Side-chain changes in a minibinder against a putative pre-16S rRNA nuclease

The site on this putative pre-16S rRNA nuclease from Ralstonia pickettii posed a mixed chemical problem. A binder had to cover a leucine and a glycine on a target helix while accommodating the polar side chains around them, including two positively charged arginines. All structures and binding effects described here were computed, and only experiments could confirm them.

Target sequence: MPEPARPATASVPVEGTLLAFDYGEKRIGVALGNTVSRSARALETIPNRSVDFRFAQISRLVGEWQPVGFVVGMPVHPDGEEQPMIKLAKRFGNQLLGRYGLPVTWVDERYSSIAAQDAGASDDVLDAEAARIILQQFFDEHA

Starting binder sequence (81 residues): SRRFDRLFSRLERGRKELLRQIFPEVTEAERNEIFYLARDRVLAEFAREGRSFEGLTYPEFRADRVDAMFAEKDELLARQQ

The predicted pose of the binder on its target:
Amino acid sequence: MPEPARPATASVPVEGTLLAFDYGEKRIGVALGNTVSRSARALETIPNRSVDFRFAQISRLVGEWQPVGFVVGMPVHPDGEEQPMIKLAKRFGNQLLGRYGLPVTWVDERYSSIAAQDAGASDDVLDAEAARIILQQFFDEHA
Amino acid sequence: SRRFDRLFSRLERGRKELLRQIFPEVTEAERNEIFYLARDRVLAEFAREGRSFEGLTYPEFRADRVDAMFAEKDELLARQQ
């Protein structure tokens, strides 16, 4: 069996666990998935208090799950009010890349919040479910 | 210290690619400034806190350096405004 061109190629997926994030100013939804099963599940919601607090929690999850990469939702691009959220999500993903040295893939969030919103769930459940939808979209797009 | 030099050399070897990826909105000159000011910030913090680089793993070192680089970027952009 030929050895994959790992880790030299971004186009050959590294098999393993992914952590996905729905980044918000107040809360960060987290989902977990595996590139082999290609299924996502909601994991938890992290309060987005301070840089130190959020990354202490993410470092705990990185230690527990040993991800091979990250997926970050890119907010829907409506009116100008959401440009700051796009910049914040990009900063967050760049912090993940910088801190952990793992690849970050961006996913357009066009439908993630609509489905969770209609479910009538609490904010914590909505954020973690939005992250699950983001990760499942990633799997669907990279089949 | 010798430990710091080894850890820093490892981060420095990949700095151009890393900084272009995490700070695409600034110039190469600004990336270079951020990188070395962040080095100075981390050295000052360790000295102030009495922390040693002995026993520090590369992931721990990298996290501190990246945090410092984001802080230095924020300060650099604030000075321009």
């Amino acid at each position: 069996m030929p050895e994959p061109a790992r880790p030299a190629t971004a186009s050959v997926p590294v098999e393993g666990t992914l952590l996905a994030f729905d980044y918000g100013e107040k809360r960060i939804g987290v989902a977990l998935g595996n590139t082999v099963s290609r299924s996502a599940r909601a994991l938890e919601t992290i309060p987005n208090r301070s840089v130190d607090f959020r990354f202490a929690q993410i470092s705990r999850l990185v230690g527990e799950w040993q991800p091979v990469g990250f997926v970050v939702g890119m907010p829907v691009h409506p009116d100008g009010e959401e440009q700051p959220m796009i910049k914040l999500a990009k900063r967050f993903g760049n912090q993940l890349l910088g801190r952990y040295g793992l690849p970050v893939t961006w996913v357009d969030e066009r439908y993630s919040s609509i489905a969770a919103q209609d479910a009538g769930a609490s904010d914590d459940v909505l954020d973690a479910e939005a992250a699950r939808i983001i990760l499942q979209q990633f799997f669907d797009e990279h089949a | 210290s010798r430990r710091f030099d080894r850890l820093f050399s490892r981060l420095e070897r990949g700095r151009k690619e890393l900084l272009r990826q995490i700070f695409p909105e600034v110039t190469e000159a600004e990336r270079n400034e951020i990188f070395y000011l962040a080095r100075d910030r981390v050295l000052a913090e360790f000295a102030r806190e009495g922390r040693s680089f002995e026993g520090l793993t590369y992931p721990e070192f990298r996290a501190d350096r990246v945090d410092a680089m984001f802080a230095e970027k924020d300060e650099l952009l604030a000075r321009q405004q």

In the starting model, Q21 and I22 on the binder's first helix met target L97. Its third helix ran along target R91, N94, Q95, G98 and R99, with binder D67 and D74 forming salt bridges to R99 and R91, respectively. Each trial was built on the best design so far and compared with it.

In trial 1, I to A at position 22 was predicted to destabilize the complex greatly. The isoleucine had rested against target N94 and L97 and made a backbone hydrogen bond to N94. With alanine there was no reliable binding pose, suggesting that the larger nonpolar side chain was needed.

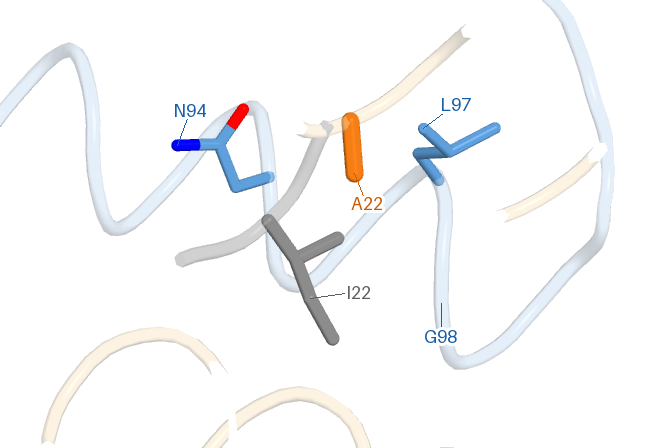
I to A at position 22 near target N94, L97 and G98, with the old side chain gray, the new one orange and target residues blue. The close-ups each come from a single predicted structure, whose polar contacts are dashed; some don't hold up in repeat predictions, and the text doesn't count them.

Trial 2, F to S at position 70, also gave a large predicted destabilization. The ring had lain across target R91, N94 and Q95. A small, polar serine probably could not cover that surface, and the pose became uncertain.

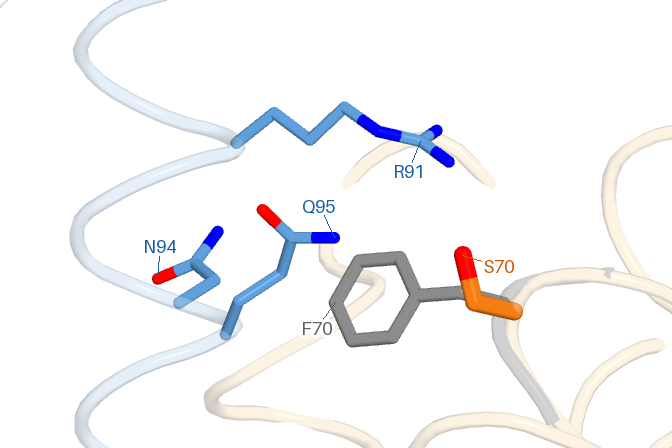
F to S at position 70, overlaid on the earlier pose beside target R91, N94 and Q95.

L to F at position 11, in trial 3, was predicted to stabilize the complex and was carried forward. Neither residue made lasting contact with the target from this spot in the first helix. The ring may have improved the binder's internal packing, but the contacts offered no explanation.

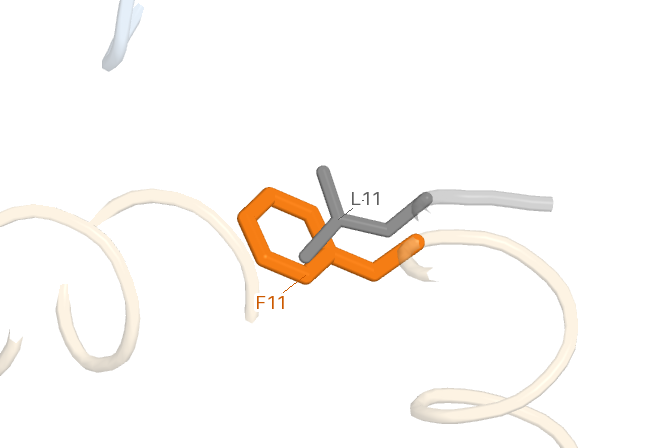
L to F at position 11, with no target residue near enough to draw.

Trial 4 changed V to S at position 66, which was predicted to destabilize the complex severely. Valine had fitted against target G98 and R99. Serine offered less nonpolar surface, and in this setting no dependable pose emerged.

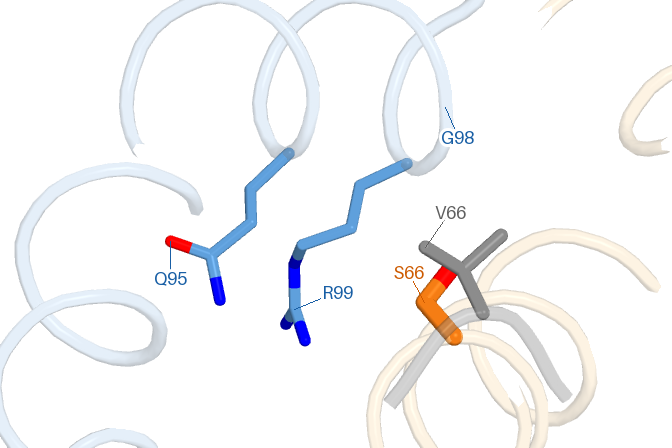
V to S at position 66, overlaid on the earlier pose beside target Q95, G98 and R99.

Trial 5 combined V to S at position 66 with K to E at position 73, and the predicted destabilization was again large. Binder K73 had sat near the like charge of target R91, so glutamate might have relieved a repulsion. Any such benefit did not restore a reliable pose.

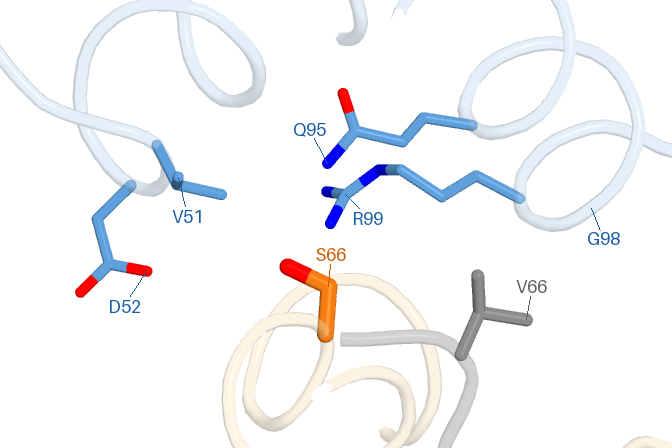
V to S at position 66, overlaid on the earlier pose beside target V51, D52, Q95, G98 and R99.

In trial 6, L to A at position 18 was predicted to destabilize the complex sharply. The leucine had only grazed target L97 and G98, yet shortening it left the pose unresolved. It may also have supported neighboring binder side chains.

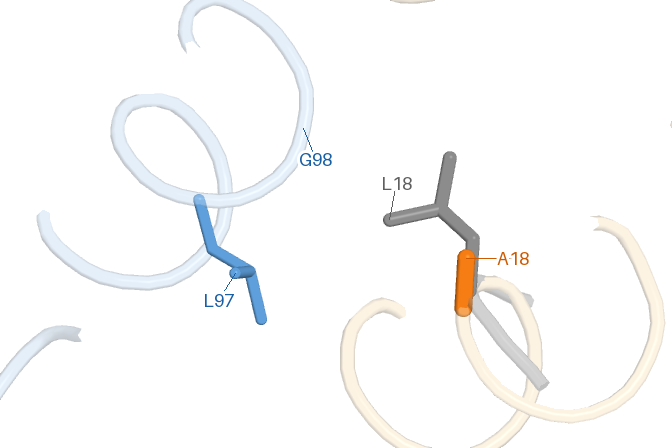
L to A at position 18 near target L97 and G98.

I to F at position 22, in trial 7, brought a large predicted destabilization. Isoleucine's contacts with target N94 and L97 gave way to an uncertain pose. Since both alanine and phenylalanine had fared badly, this spot appeared to need a particular size and shape.

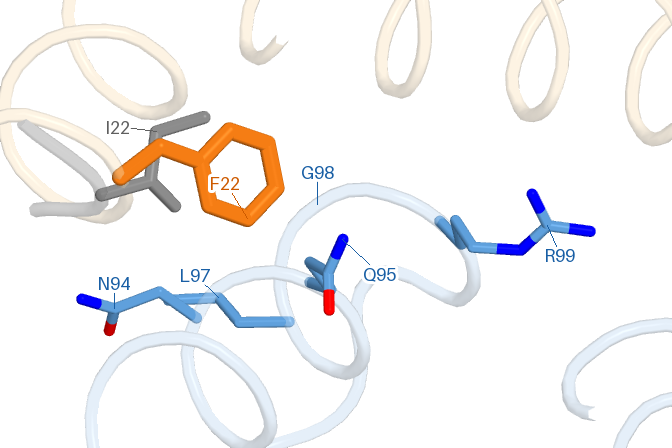
I to F at position 22, overlaid on the earlier pose beside target N94, Q95, L97, G98 and R99.

For trial 8, L to I at position 18 was predicted to destabilize the complex. Isoleucine pressed against target G98, where leucine had brushed both L97 and G98. Branching nearer the backbone perhaps suited the space less well.

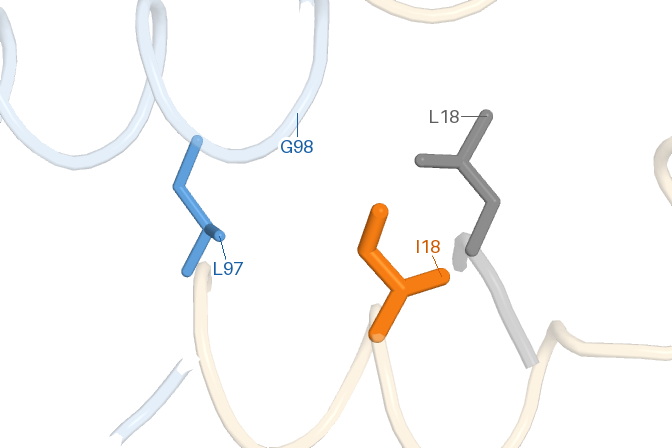
L to I at position 18 near target L97 and G98.

Trial 9 paired R to Y at position 65 with V to S at position 66, and together they were predicted to stabilize the complex. Both were kept. Serine preserved valine's contacts with target G98 and R99 and added a hydrogen bond to the R99 backbone. Binder R62 gained a hydrogen bond to the target L97 backbone, and binder A63 settled against R99. Position 65 had no persistent target contact before or after. Because the serine alone had been so unfavorable, tyrosine presumably helped indirectly, perhaps by positioning the third helix.

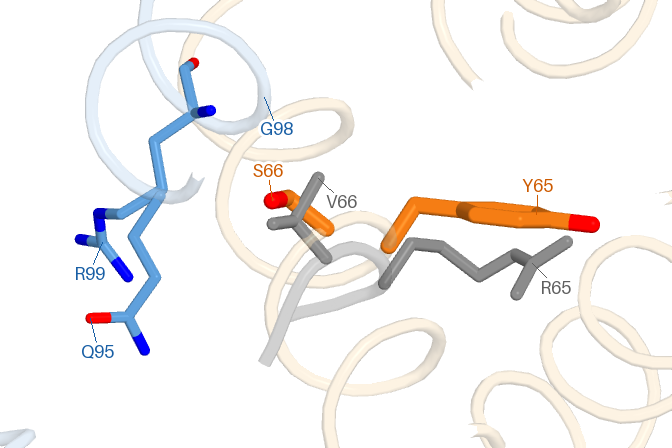
R to Y at position 65 and V to S at position 66 near target Q95, G98 and R99.

In trial 10, P to K at position 59 was predicted to destabilize the complex substantially. Proline had lightly touched target R99, and lysine made similarly faint contact with R99 and target Q66. So small a difference hardly explained the result, though an added positive charge near arginine or the loss of proline's rigidity might have contributed.

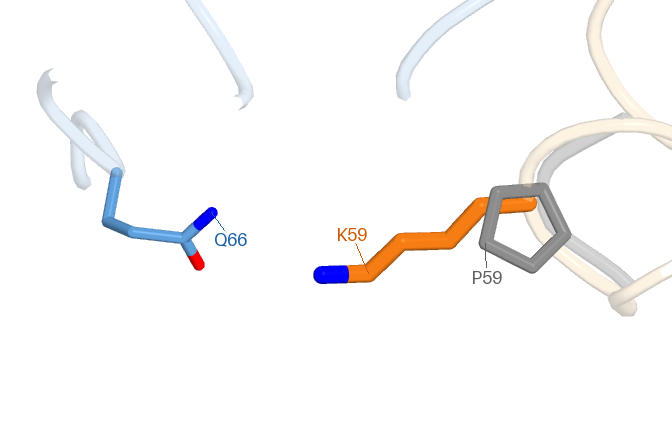
P to K at position 59 near target Q66.

Trial 11 introduced A to D at position 63 and S to I at position 66, with a large predicted destabilization. Both original residues had nestled against target R99, and the variant had no credible pose. Aspartate may have crowded that contact, and isoleucine lacked serine's hydrogen-bonding hydroxyl, but their effects could not be separated.

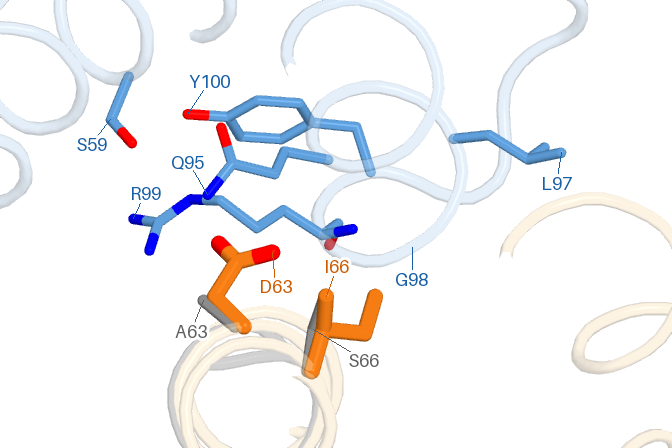
A to D at position 63 and S to I at position 66, overlaid on the earlier pose beside target S59, Q95, L97, G98, R99 and Y100.

In trial 12, L to A at position 18 was predicted to destabilize the complex, though by a smaller margin than in trial 6. Leucine by now sat firmly against target L97, and alanine lost that contact. Binder I22 also exchanged its packing against target N94 for contact with G98, suggesting a local shift.

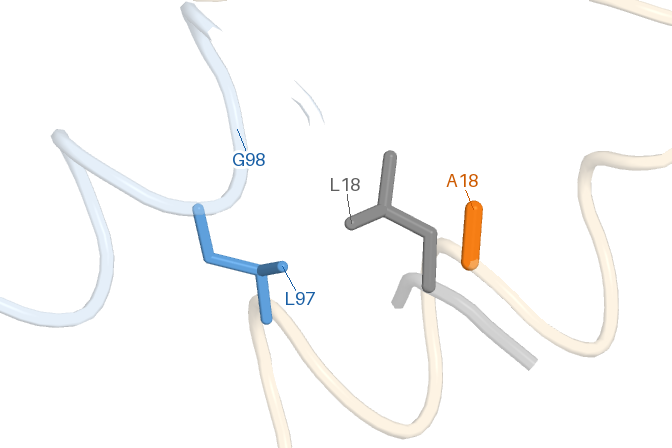
L to A at position 18 near target L97 and G98.

L to H at position 18, in trial 13, was predicted to destabilize the complex heavily. No trustworthy pose remained. A flat, polar ring was probably a poor replacement for leucine against the nonpolar target L97.

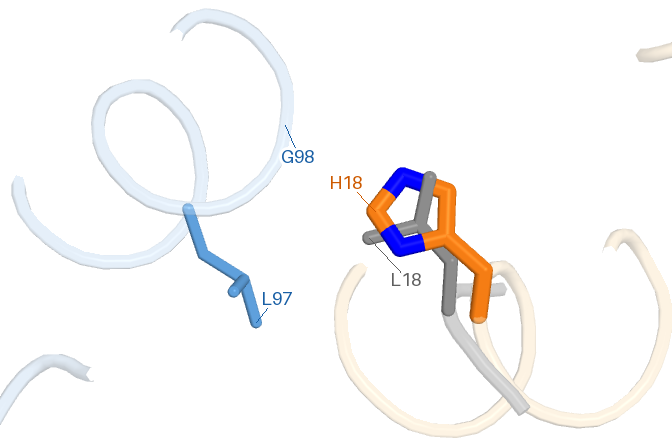
L to H at position 18 near target L97 and G98.

Trial 14 combined S to V at position 66 with Q to R at position 80, and the predicted destabilization was large. Valine could not make serine's hydrogen bond to the target R99 backbone, while Q80 had made no regular target contact. The pose became unreliable, but neither mutation could be singled out as the cause.

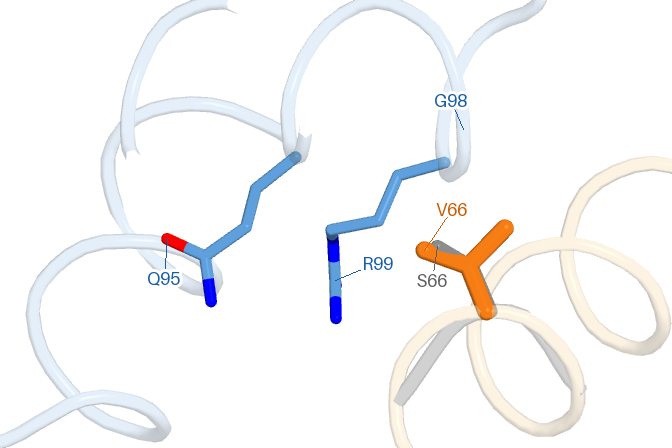
S to V at position 66, overlaid on the earlier pose beside target Q95, G98 and R99.

In trial 15, L to E at position 77 was predicted to stabilize the complex, and it joined the best design so far. Neither residue consistently touched the target, but binder K73 no longer lay close to target R91. The glutamate, one helical turn away, may have drawn the lysine aside and eased that repulsion.

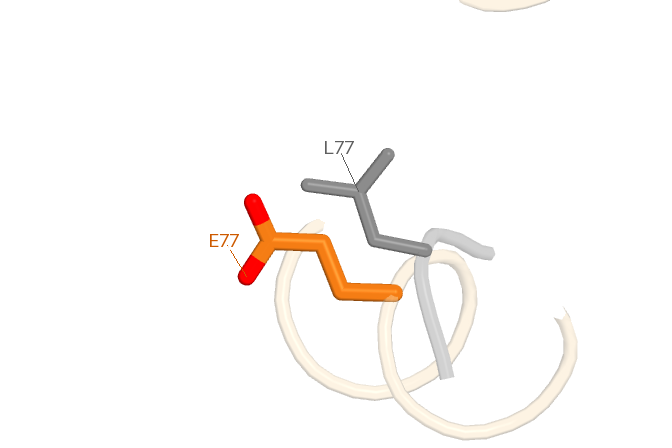
L to E at position 77, with no target residue near enough to draw.

Trial 16, D to W at position 67, was predicted to destabilize the complex greatly. Aspartate had formed a salt bridge with target R99 despite lying near the like charge of target D52. The bulky, neutral tryptophan gave no reliable pose, suggesting that the bridge or the compact fit outweighed that repulsion.

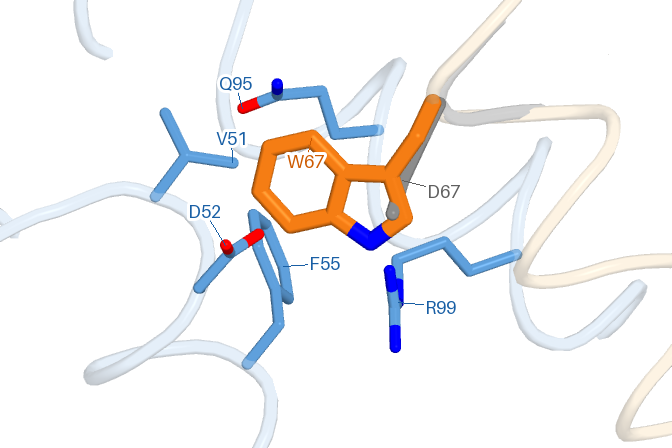
D to W at position 67, overlaid on the earlier pose beside target V51, D52, F55, Q95 and R99.

L to N at position 18 produced a large predicted destabilization in trial 17. The contact with target L97 disappeared, and binder I22 again shifted its packing from target N94 to G98. Asparagine approached leucine in size, so its polarity was a plausible cause.

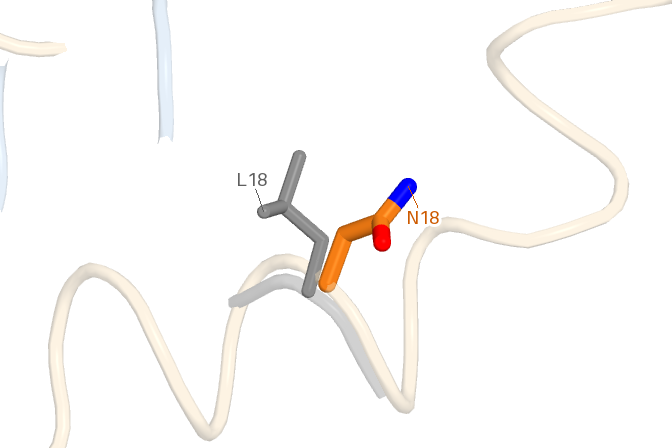
L to N at position 18, with the earlier binder overlaid on the new pose and no target residue near enough to draw.

In trial 18, L to S at position 18 was predicted to destabilize the complex, though less than asparagine. Serine likewise lost target L97 and produced the same shift at binder I22, so the contacts did not explain the difference between them.

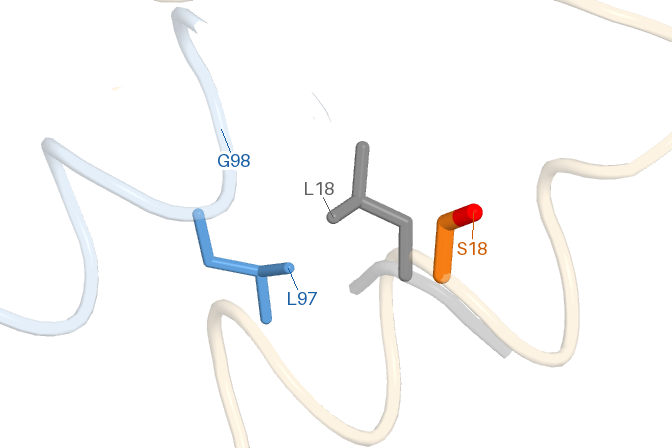
L to S at position 18 near target L97 and G98.

The best design overall came from trial 15 and carried four mutations: L to F at position 11, R to Y at position 65, V to S at position 66 and L to E at position 77. Its modelled interface was confident, and its complex was predicted to be far more stable than the starting one.

Final binder sequence: SRRFDRLFSRFERGRKELLRQIFPEVTEAERNEIFYLARDRVLAEFAREGRSFEGLTYPEFRADYSDAMFAEKDELEARQQ

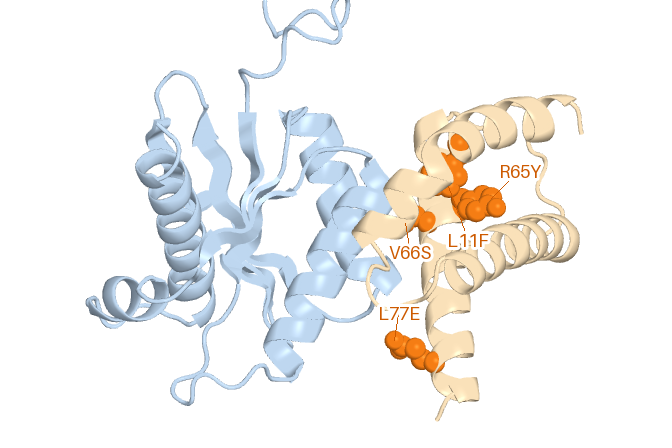
The whole final complex, with the target pale blue, the binder pale orange and side chains that differ from the start as orange spheres.

The predictions favored closely fitted nonpolar side chains on the binder: leucine at 18 against target L97, isoleucine at 22 against N94 and L97, and phenylalanine at 70 across R91, N94 and Q95. Near target G98 and R99, the favored design had a small alanine at 63 and backbone hydrogen bonds from binder R62 and S66, with the serine favored only alongside Y65. Binder D67 and D74 paired with the target arginines, although D74 was never varied, nor were Q21 and R62. Away from direct contact, F11 and E77 were preferred. The predictions argued against smaller, polar or differently branched residues at 18, a much smaller or larger one at 22, serine at 70, lysine at 59, and replacing the acid at 67 with a bulky ring.